Mutating a minibinder against UPF0102 protein HMPREF6485_0115

The target was the UPF0102 protein HMPREF6485_0115 from Bacteroidales.

Target sequence: MAEHNELGKWGEELAAKYLEQKGYVIRDRDWRQGKLDLDIVAVADDGETVVFVEVKARKTNAFGQPEQAVDAKKIKRLARAADSYVKSLGVSAPLRFDIVSIIGDQKEAQTIEHIVDAFNPMVIV

Starting binder: SRLEEYLEELRRIAEEVERRGFTDENFDRVIRVLKRIRADPELKREFGEYVKNRSEVKRRMRRRGDAILWYVLQMALLLILRGYQ

Folding the sequences together gives this model.
């Protein structure tokens, strides 16, 4: 419980710094409304696109197969959270969903992967 | 055309999402439409081309209605990709 929360918080802090170094502007971190939450909300380096960033932090994939980090219920909650965010804050900009995947321990990041437009139908279809 | 019929259904769902937000019900409706599209290889191909073209246009457009439709499609495909049943 506490160790999981510390890894997640470390990952979000690292992801935020990573995105800022790429020219993104962080709008919100750990945004919450009831049970809805968003890890990072940023403006992309085009100065216009609002990006919802899901952060995945893990020490390693020590057991053979990568674990799916997001299940269907979490995906529905992400969509509701993003919709609530845009309506509450009056966002009319283009929207995008990214994943930042971090593998490493809290003292040293081994790998940072930024998956831009991770939920683009063209990538999946 | 068959694709146009499914796109119109998706637009109606996007309008509901705009008014009421995402609900389990409107997500399930989108999932059903996308599963039907995926099950037909020709329709899947046509839909893929439509989505590709709309994505490029959408990056240059600021219309709220188009953005909401695109957003709904992104979320529904995430649910399908992750095995939502």
């Amino acid at each position: 419980m506490a160790e999981h929360n510390e890894l997640g918080k470390w990952g979000e802090e690292l992801a935020a710094k990573y995105l800022e170094q790429k020219g993104y502007v962080i709008r919100d971190r750990d945004w919450r409304q009831g049970k809805l939450d968003l890890d990072i909300v940023a403006v992309a380096d085009d100065g216009e696109t609002v990006v919802f960033v899901e952060v995945k932090a893990r020490k390693t994939n020590a057991f053979g197969q990568p674990e799916q980090a997001v299940d269907a219920k979490k995906i529905k909650r992400l969509a509701r959270a993003a919709d609530s965010y845009v309506k509450s804050l009056g966002v009319s900009a283009p929207l995008r969903f990214d994943i930042v995947s971090i593998i490493g321990d809290q003292k040293e990041a081994q790998t940072i992967e930024h998956i831009v437009d991770a939920f683009n139908p063209m990538v999946i279809v | 055309s068959r694709l146009e019929e499914y796109l119109e259904e998706l637009r109606r769902i996007a309008e509901e999402v705009e008014r009421r937000g995402f609900t389990d019900e409107n997500f399930d409706r989108v999932i059903r439409v996308l599963k039907r599209i995926r099950a037909d290889p020709e329709l899947k191909r046509e839909f893929g081309e439509y989505v590709k073209n709309r994505s490029e246009v959408k990056r240059r457009m600021r219309r709220r209605g188009d953005a909401i439709l695109w957003y709904v499609l992104q979320m529904a495909l995430l649910l399908i990709l992750r095995g939502y049943q």

All structures and changes in binding described here were computed, not measured.

1. Q74L replaced a glutamine on binder helix 4 that hydrogen bonded to target D117 and lay against target F119. The predicted interface was worse than that of the starting design, which remained the baseline. The variant could not be placed reliably on the target. Leucine has no side-chain hydrogen bonding groups, and in these surroundings its packing apparently could not stand in for the amide.

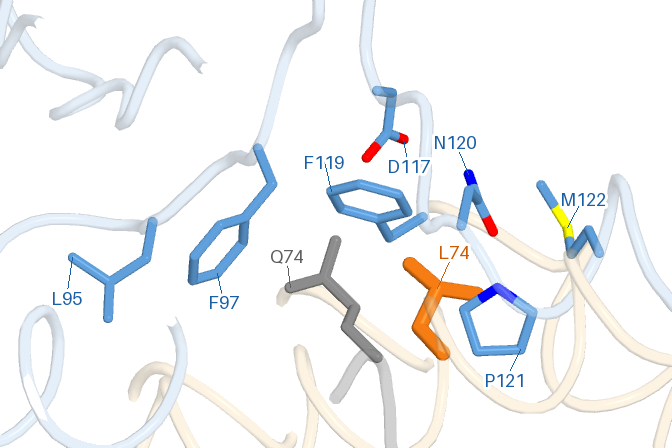
Q74L overlaid on the baseline pose near target D117, F119 and P121, with the old side chain gray, the new one orange and target residues blue. Throughout, dashed lines are the polar contacts of just the one model drawn; the text follows the consensus of the predictions, so the two can differ.

2. L77A shortened a helix 4 leucine that rested on target P121. The binder was expected to match the baseline in affinity, and the mutation was not kept. A77 touched target I124 instead, while binder Q74 picked up P121, which may have offset the lost bulk.

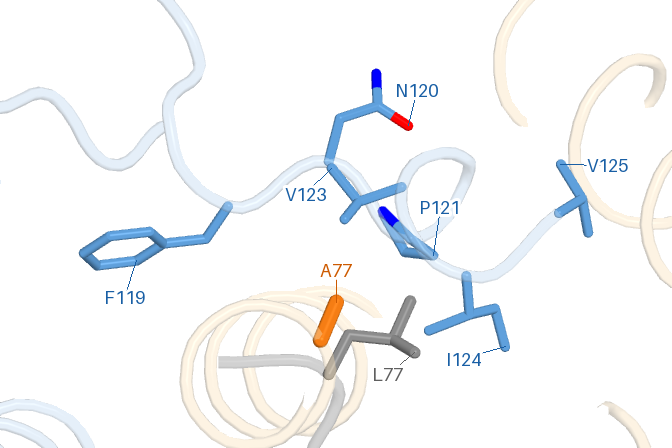
L77A beside target P121 and I124.

3. Q74I exchanged the glutamine contacting target D117 and F119 for a beta-branched hydrophobe. This rendered the binder less potent in the prediction, so Q74 stayed. No dependable pose emerged, but as with leucine, a nonpolar swap alone seemed a poor fit for the starting interface.

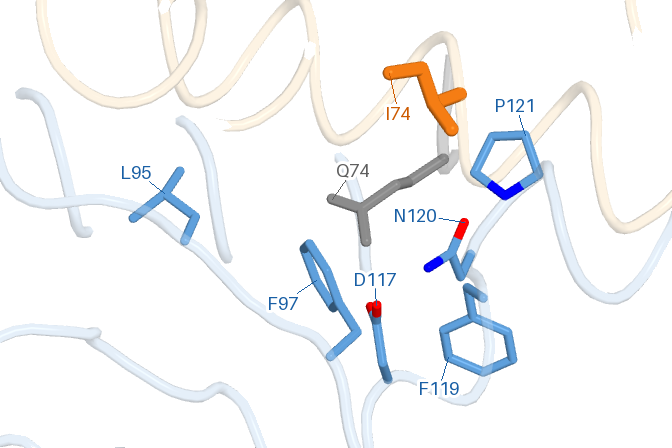
Q74I superimposed on the baseline pose, with target D117 and F119.

4. V17N, D24Q and K44T altered binder helices 1, 2 and 3. V17 had made a backbone hydrogen bond to target K87, D24 a salt bridge with target R80, and K44 a contact with target V125. In the model, the trio appeared to leave the binder worse at binding, and it was dropped. Its placement was uncertain. Losing the charge opposite R80 was a plausible cause, though D24Q was not tested alone.

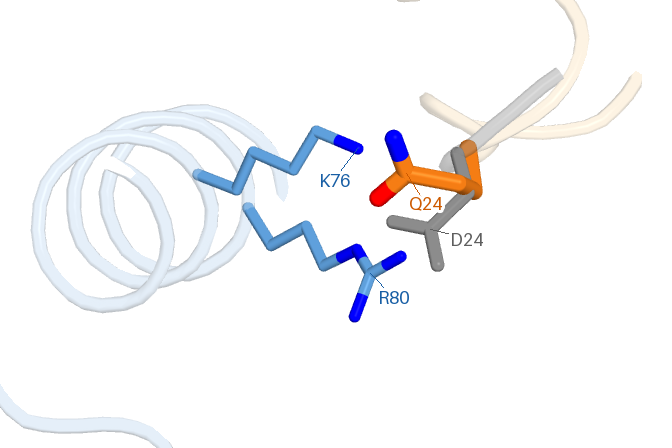
D24Q laid onto the baseline pose near target K76 and R80.

5. F22R, V51M and W70V came together. Binder loop residue F22 had covered target A79, R80 and D83, while V51 (helix 3) and W70 (helix 4) shared target P121, with V51 also reaching target M122. What followed was a predicted impairment, and the baseline stood. There was no trustworthy complex to inspect. Removing two aromatic rings may have cost packing at both patches, but the effects could not be separated.

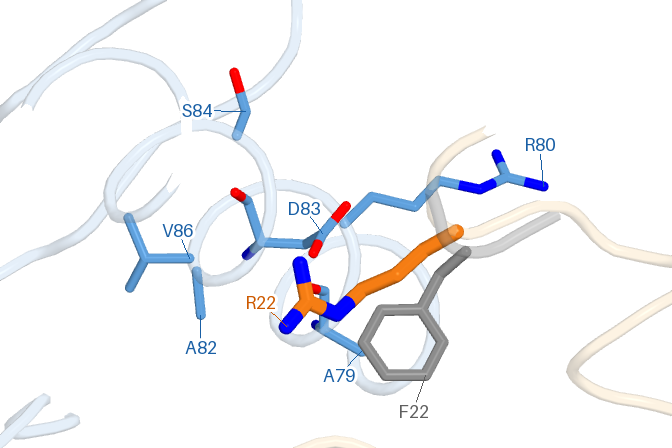
F22R overlaid on the baseline pose, facing target A79, R80 and D83.

6. F27N removed a helix 2 ring that leaned on target K76. Its computed effect on binding was unfavorable, so F27 was retained. The model settled on no clear pose. Lysine's long hydrocarbon stem can support an aromatic ring, and a small polar asparagine probably could not use that surface.

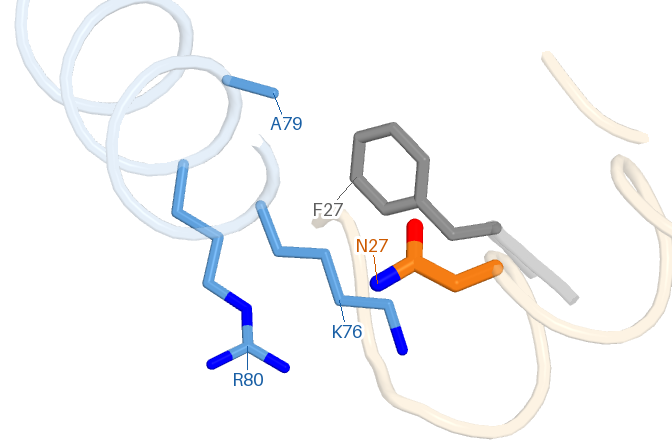
F27N set onto the baseline pose beside target K76, A79 and R80.

7. R82W changed a helix 4 arginine that had no consistent target contact. The modelled interface was about as good as the baseline's, and the mutation was left behind. W82 reached target I75 and binder Q74 gained target P121, but this extra packing brought no evident benefit.

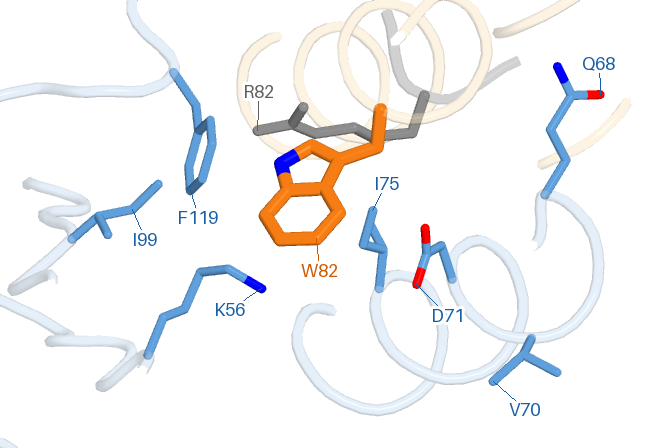
R82W with target Q68, V70 and I75.

8. R62H replaced a binder loop arginine that only grazed target E48 and S92. Predicted affinity was on a par with the baseline, which was kept. H62 just brushed S92. Elsewhere, binder V51 and Y71 lost contact with target P121 and A82 respectively, and binder Q74 lost its hydrogen bond to target D117, suggesting that this particular bond was dispensable.

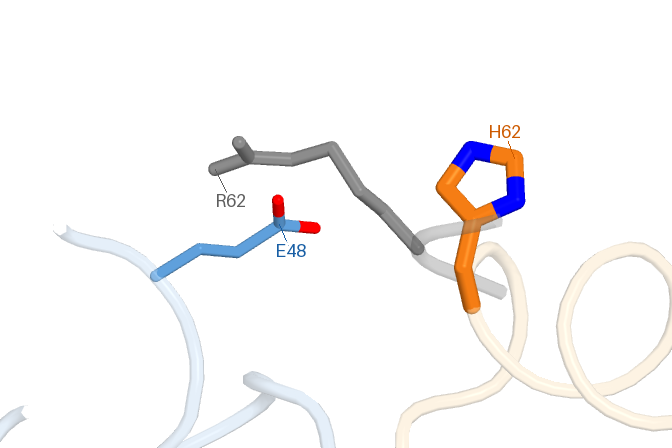
R62H near target E48.

9. I31V, V51L and A67Q changed helices 2, 3 and 4. Of the old residues, only V51 had steady contacts, with target P121 and M122. The combination rendered the binder far more potent in the prediction and became the baseline. Q67 hydrogen bonded to the backbone of target A93 and L95 and lay against P94 and L95. V31 made no regular contact, and L51 merely skimmed target V123. Binder I68 gained target A82, while binder Q74 again lost its bond to target D117. An amide long enough to reach exposed backbone offered the likeliest explanation, although no variant isolated it.

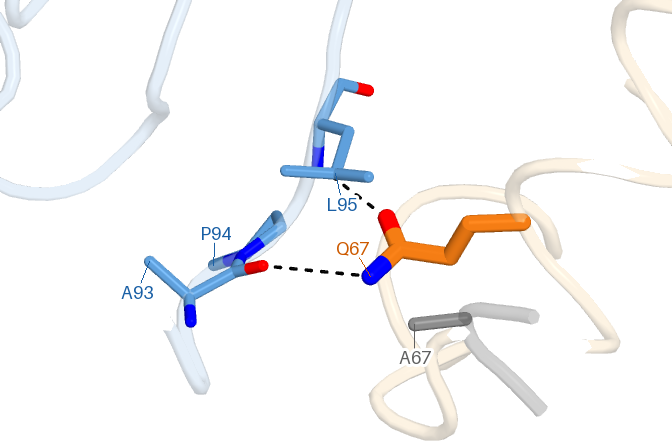
A67Q alongside target A93, P94 and L95.

10. F47W, I68Y and R82L were made on that new baseline. F47 on helix 3 had no stable target contact. On helix 4, I68 touched target A82 and D83, and R82 now hydrogen bonded to the backbone of target Q68 and V70. In the model, the binder appeared far worse at binding, and the set was discarded. Without a reliable pose, crowding by tyrosine and loss of the arginine's hydrogen bonds were only candidate explanations.

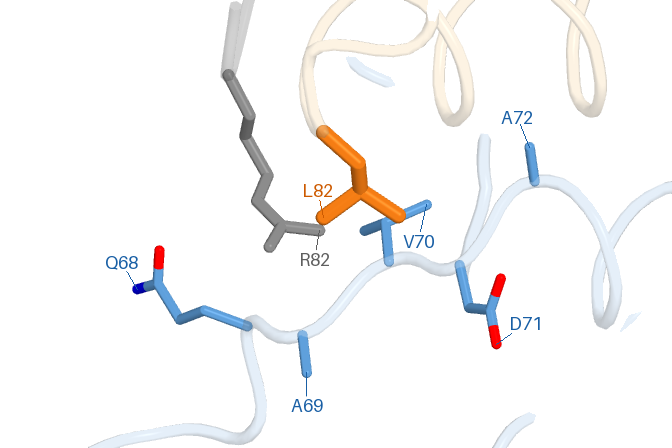
R82L superimposed on the baseline pose near target Q68 and V70.

11. K58R swapped a helix 3 lysine that made only glancing contact with target L95 and D117. The predicted consequence was impaired binding, so K58 stayed. R58 found no lasting partner. Binder D24 gained a salt bridge with target R80 and binder L51 met target M122, but binder Q67 lost its hydrogen bond to target L95, and D24 left target K76. These mixed shifts did not clearly explain the result.

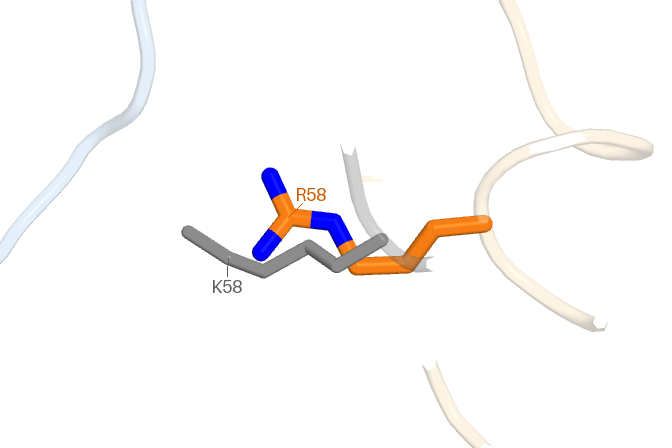
K58R with the old binder laid onto the new pose and no target residue close enough to draw.

12. R62E reversed the charge of the loop arginine, which in this baseline formed a salt bridge with target E48 and touched target P94. The computed effect was unfavorable, and the mutation was rejected. E62 held no steady contact, and nearby binder R64 came off target K87. Repulsion from E48 was a likely reason. The tolerated histidine had brought no negative charge, and had been tried before this salt bridge formed.

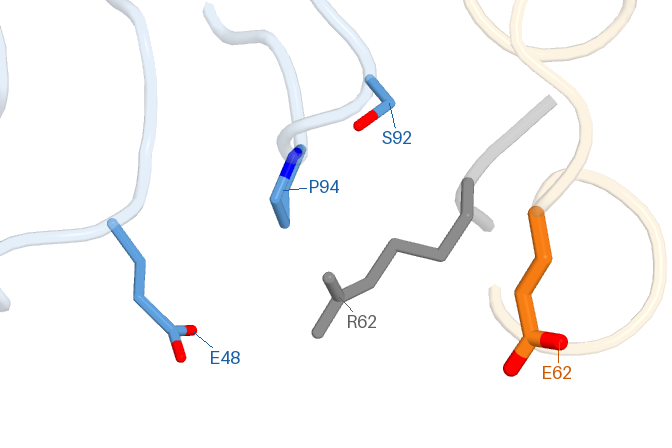
R62E with target E48, S92 and P94.

13. F22L trimmed the loop residue that sat on target A79, R80 and D83 and made a backbone hydrogen bond to D83. The predicted interface was better than the baseline's, and this variant took its place. L22 preserved all those contacts. Binder D24 gained a salt bridge with target R80, binder Y84 hydrogen bonded to target K76, and binder Q67 traded its bond to the backbone of target L95 for one to S92. Some packing on target I75 and K76 was lost. The smaller hydrophobe may have let surrounding polar groups settle more favorably.

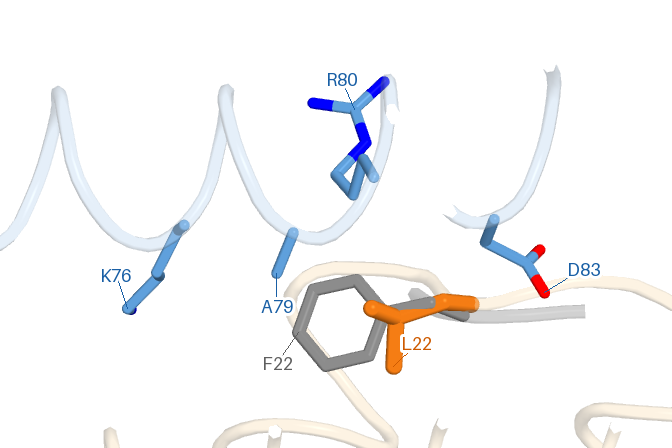
F22L against target A79, R80 and D83.

14. L22F and R64E restored the ring beside target A79, R80 and D83 and replaced a helix 4 arginine lying on target V86 and K87. The binder was expected to show a large loss in affinity, and neither mutation was kept. No convincing pose was found. The reversion presumably gave back the previous gain, and the size of the drop suggested further harm from glutamate, perhaps because it was too short to reproduce arginine's packing.

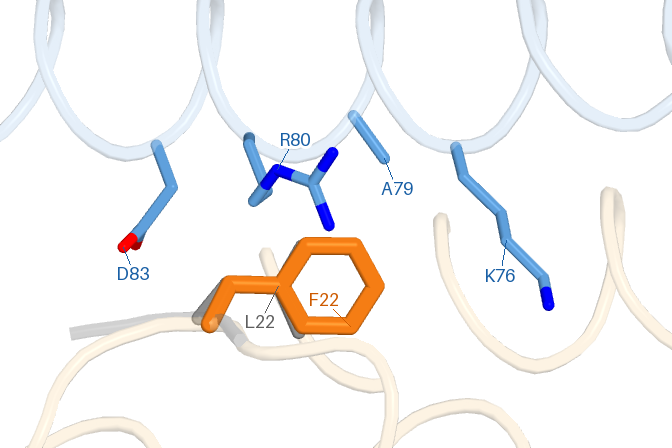
L22F near target A79, R80 and D83.

15. I68N put an amide in place of a helix 4 isoleucine nestled against target D83, V86 and L95. This rendered the modelled binder far less potent, so I68 remained. N68 hydrogen bonded to D83, but binder R64 lost target V86, and binder Y71 lost its bond to the backbone of target L95 and its contact with R96. The new hydrogen bond apparently could not repay the lost hydrophobic packing.

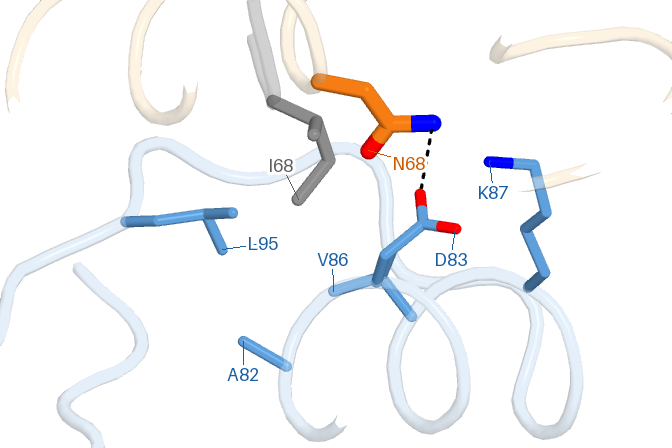
I68N among target D83, V86 and L95.

16. Q74L and L78Y changed neighboring turns of helix 4. Q74 by now hydrogen bonded to target N120 and touched target P121, while L78 rested on target F119. In the model, the pair appeared to leave the binder far better at binding, and both were kept. L74 lay along target N120, P121 and M122, and Y78 spanned target I75, F119 and P121. Binder L51 also gained target M122, though binder I68 lost target D83 and L95. Since Q74L alone had hurt the starting design, leucine probably depended on its surroundings, either the adjacent tyrosine or the earlier mutations. L78Y was never tested separately.

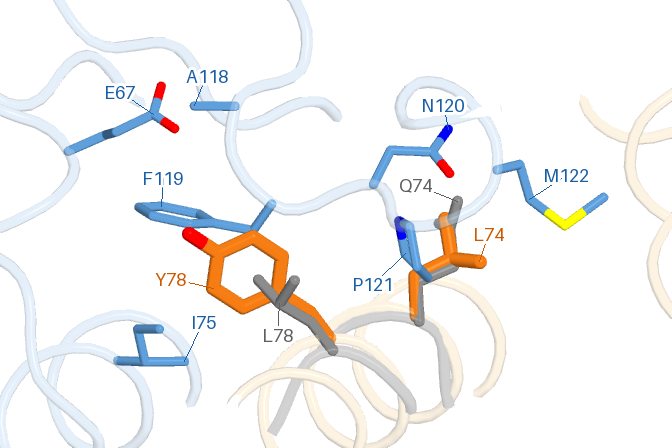
Q74L and L78Y with target I75, F119, N120, P121 and M122.

The best design was variant 16, carrying F22L, I31V, V51L, A67Q, Q74L and L78Y. It was predicted to bind far better than the start, with a confidently modelled interface.

Final binder: SRLEEYLEELRRIAEEVERRGLTDENFDRVVRVLKRIRADPELKREFGEYLKNRSEVKRRMRRRGDQILWYVLLMALYLILRGYQ

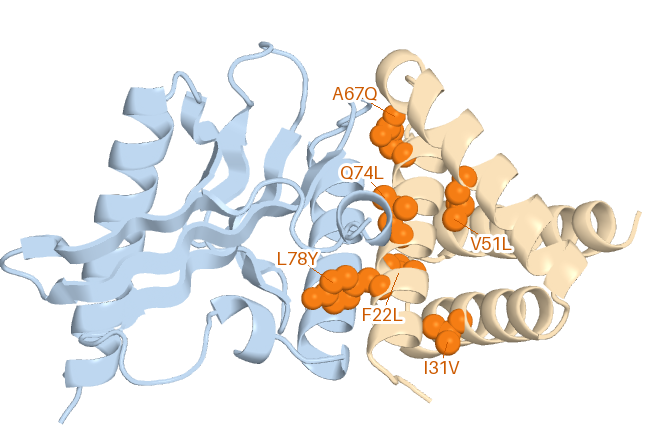
The final complex, with the target pale blue, the binder pale orange and side chains that differ from the start as orange spheres.

The predictions favored a largely hydrophobic face on binder helix 4. Y71 packed among target A79, A82, L95 and F97 while hydrogen bonding to backbone, and M75 and L79 covered target I75. The aliphatic L74 and aromatic Y78, introduced together, covered target F119 to M122. Binder position 68 favored a hydrophobe such as isoleucine near target V86, and the best designs had a glutamine at 67 reaching the target backbone around L95. Outside that helix, binder position 22 preferred leucine to phenylalanine, and position 27 preferred its ring to a small amide.

Around this core, the favored design matched charges, with binder D24 and D28 facing target R80 and K76, and binder R59 and R62 facing the acidic target loop at D46 and E48. On the binder, the predictions argued against asparagine at 27 or 68, glutamate at 62 and probably 64, arginine at 58, and a lone aliphatic swap at 74 in the starting design.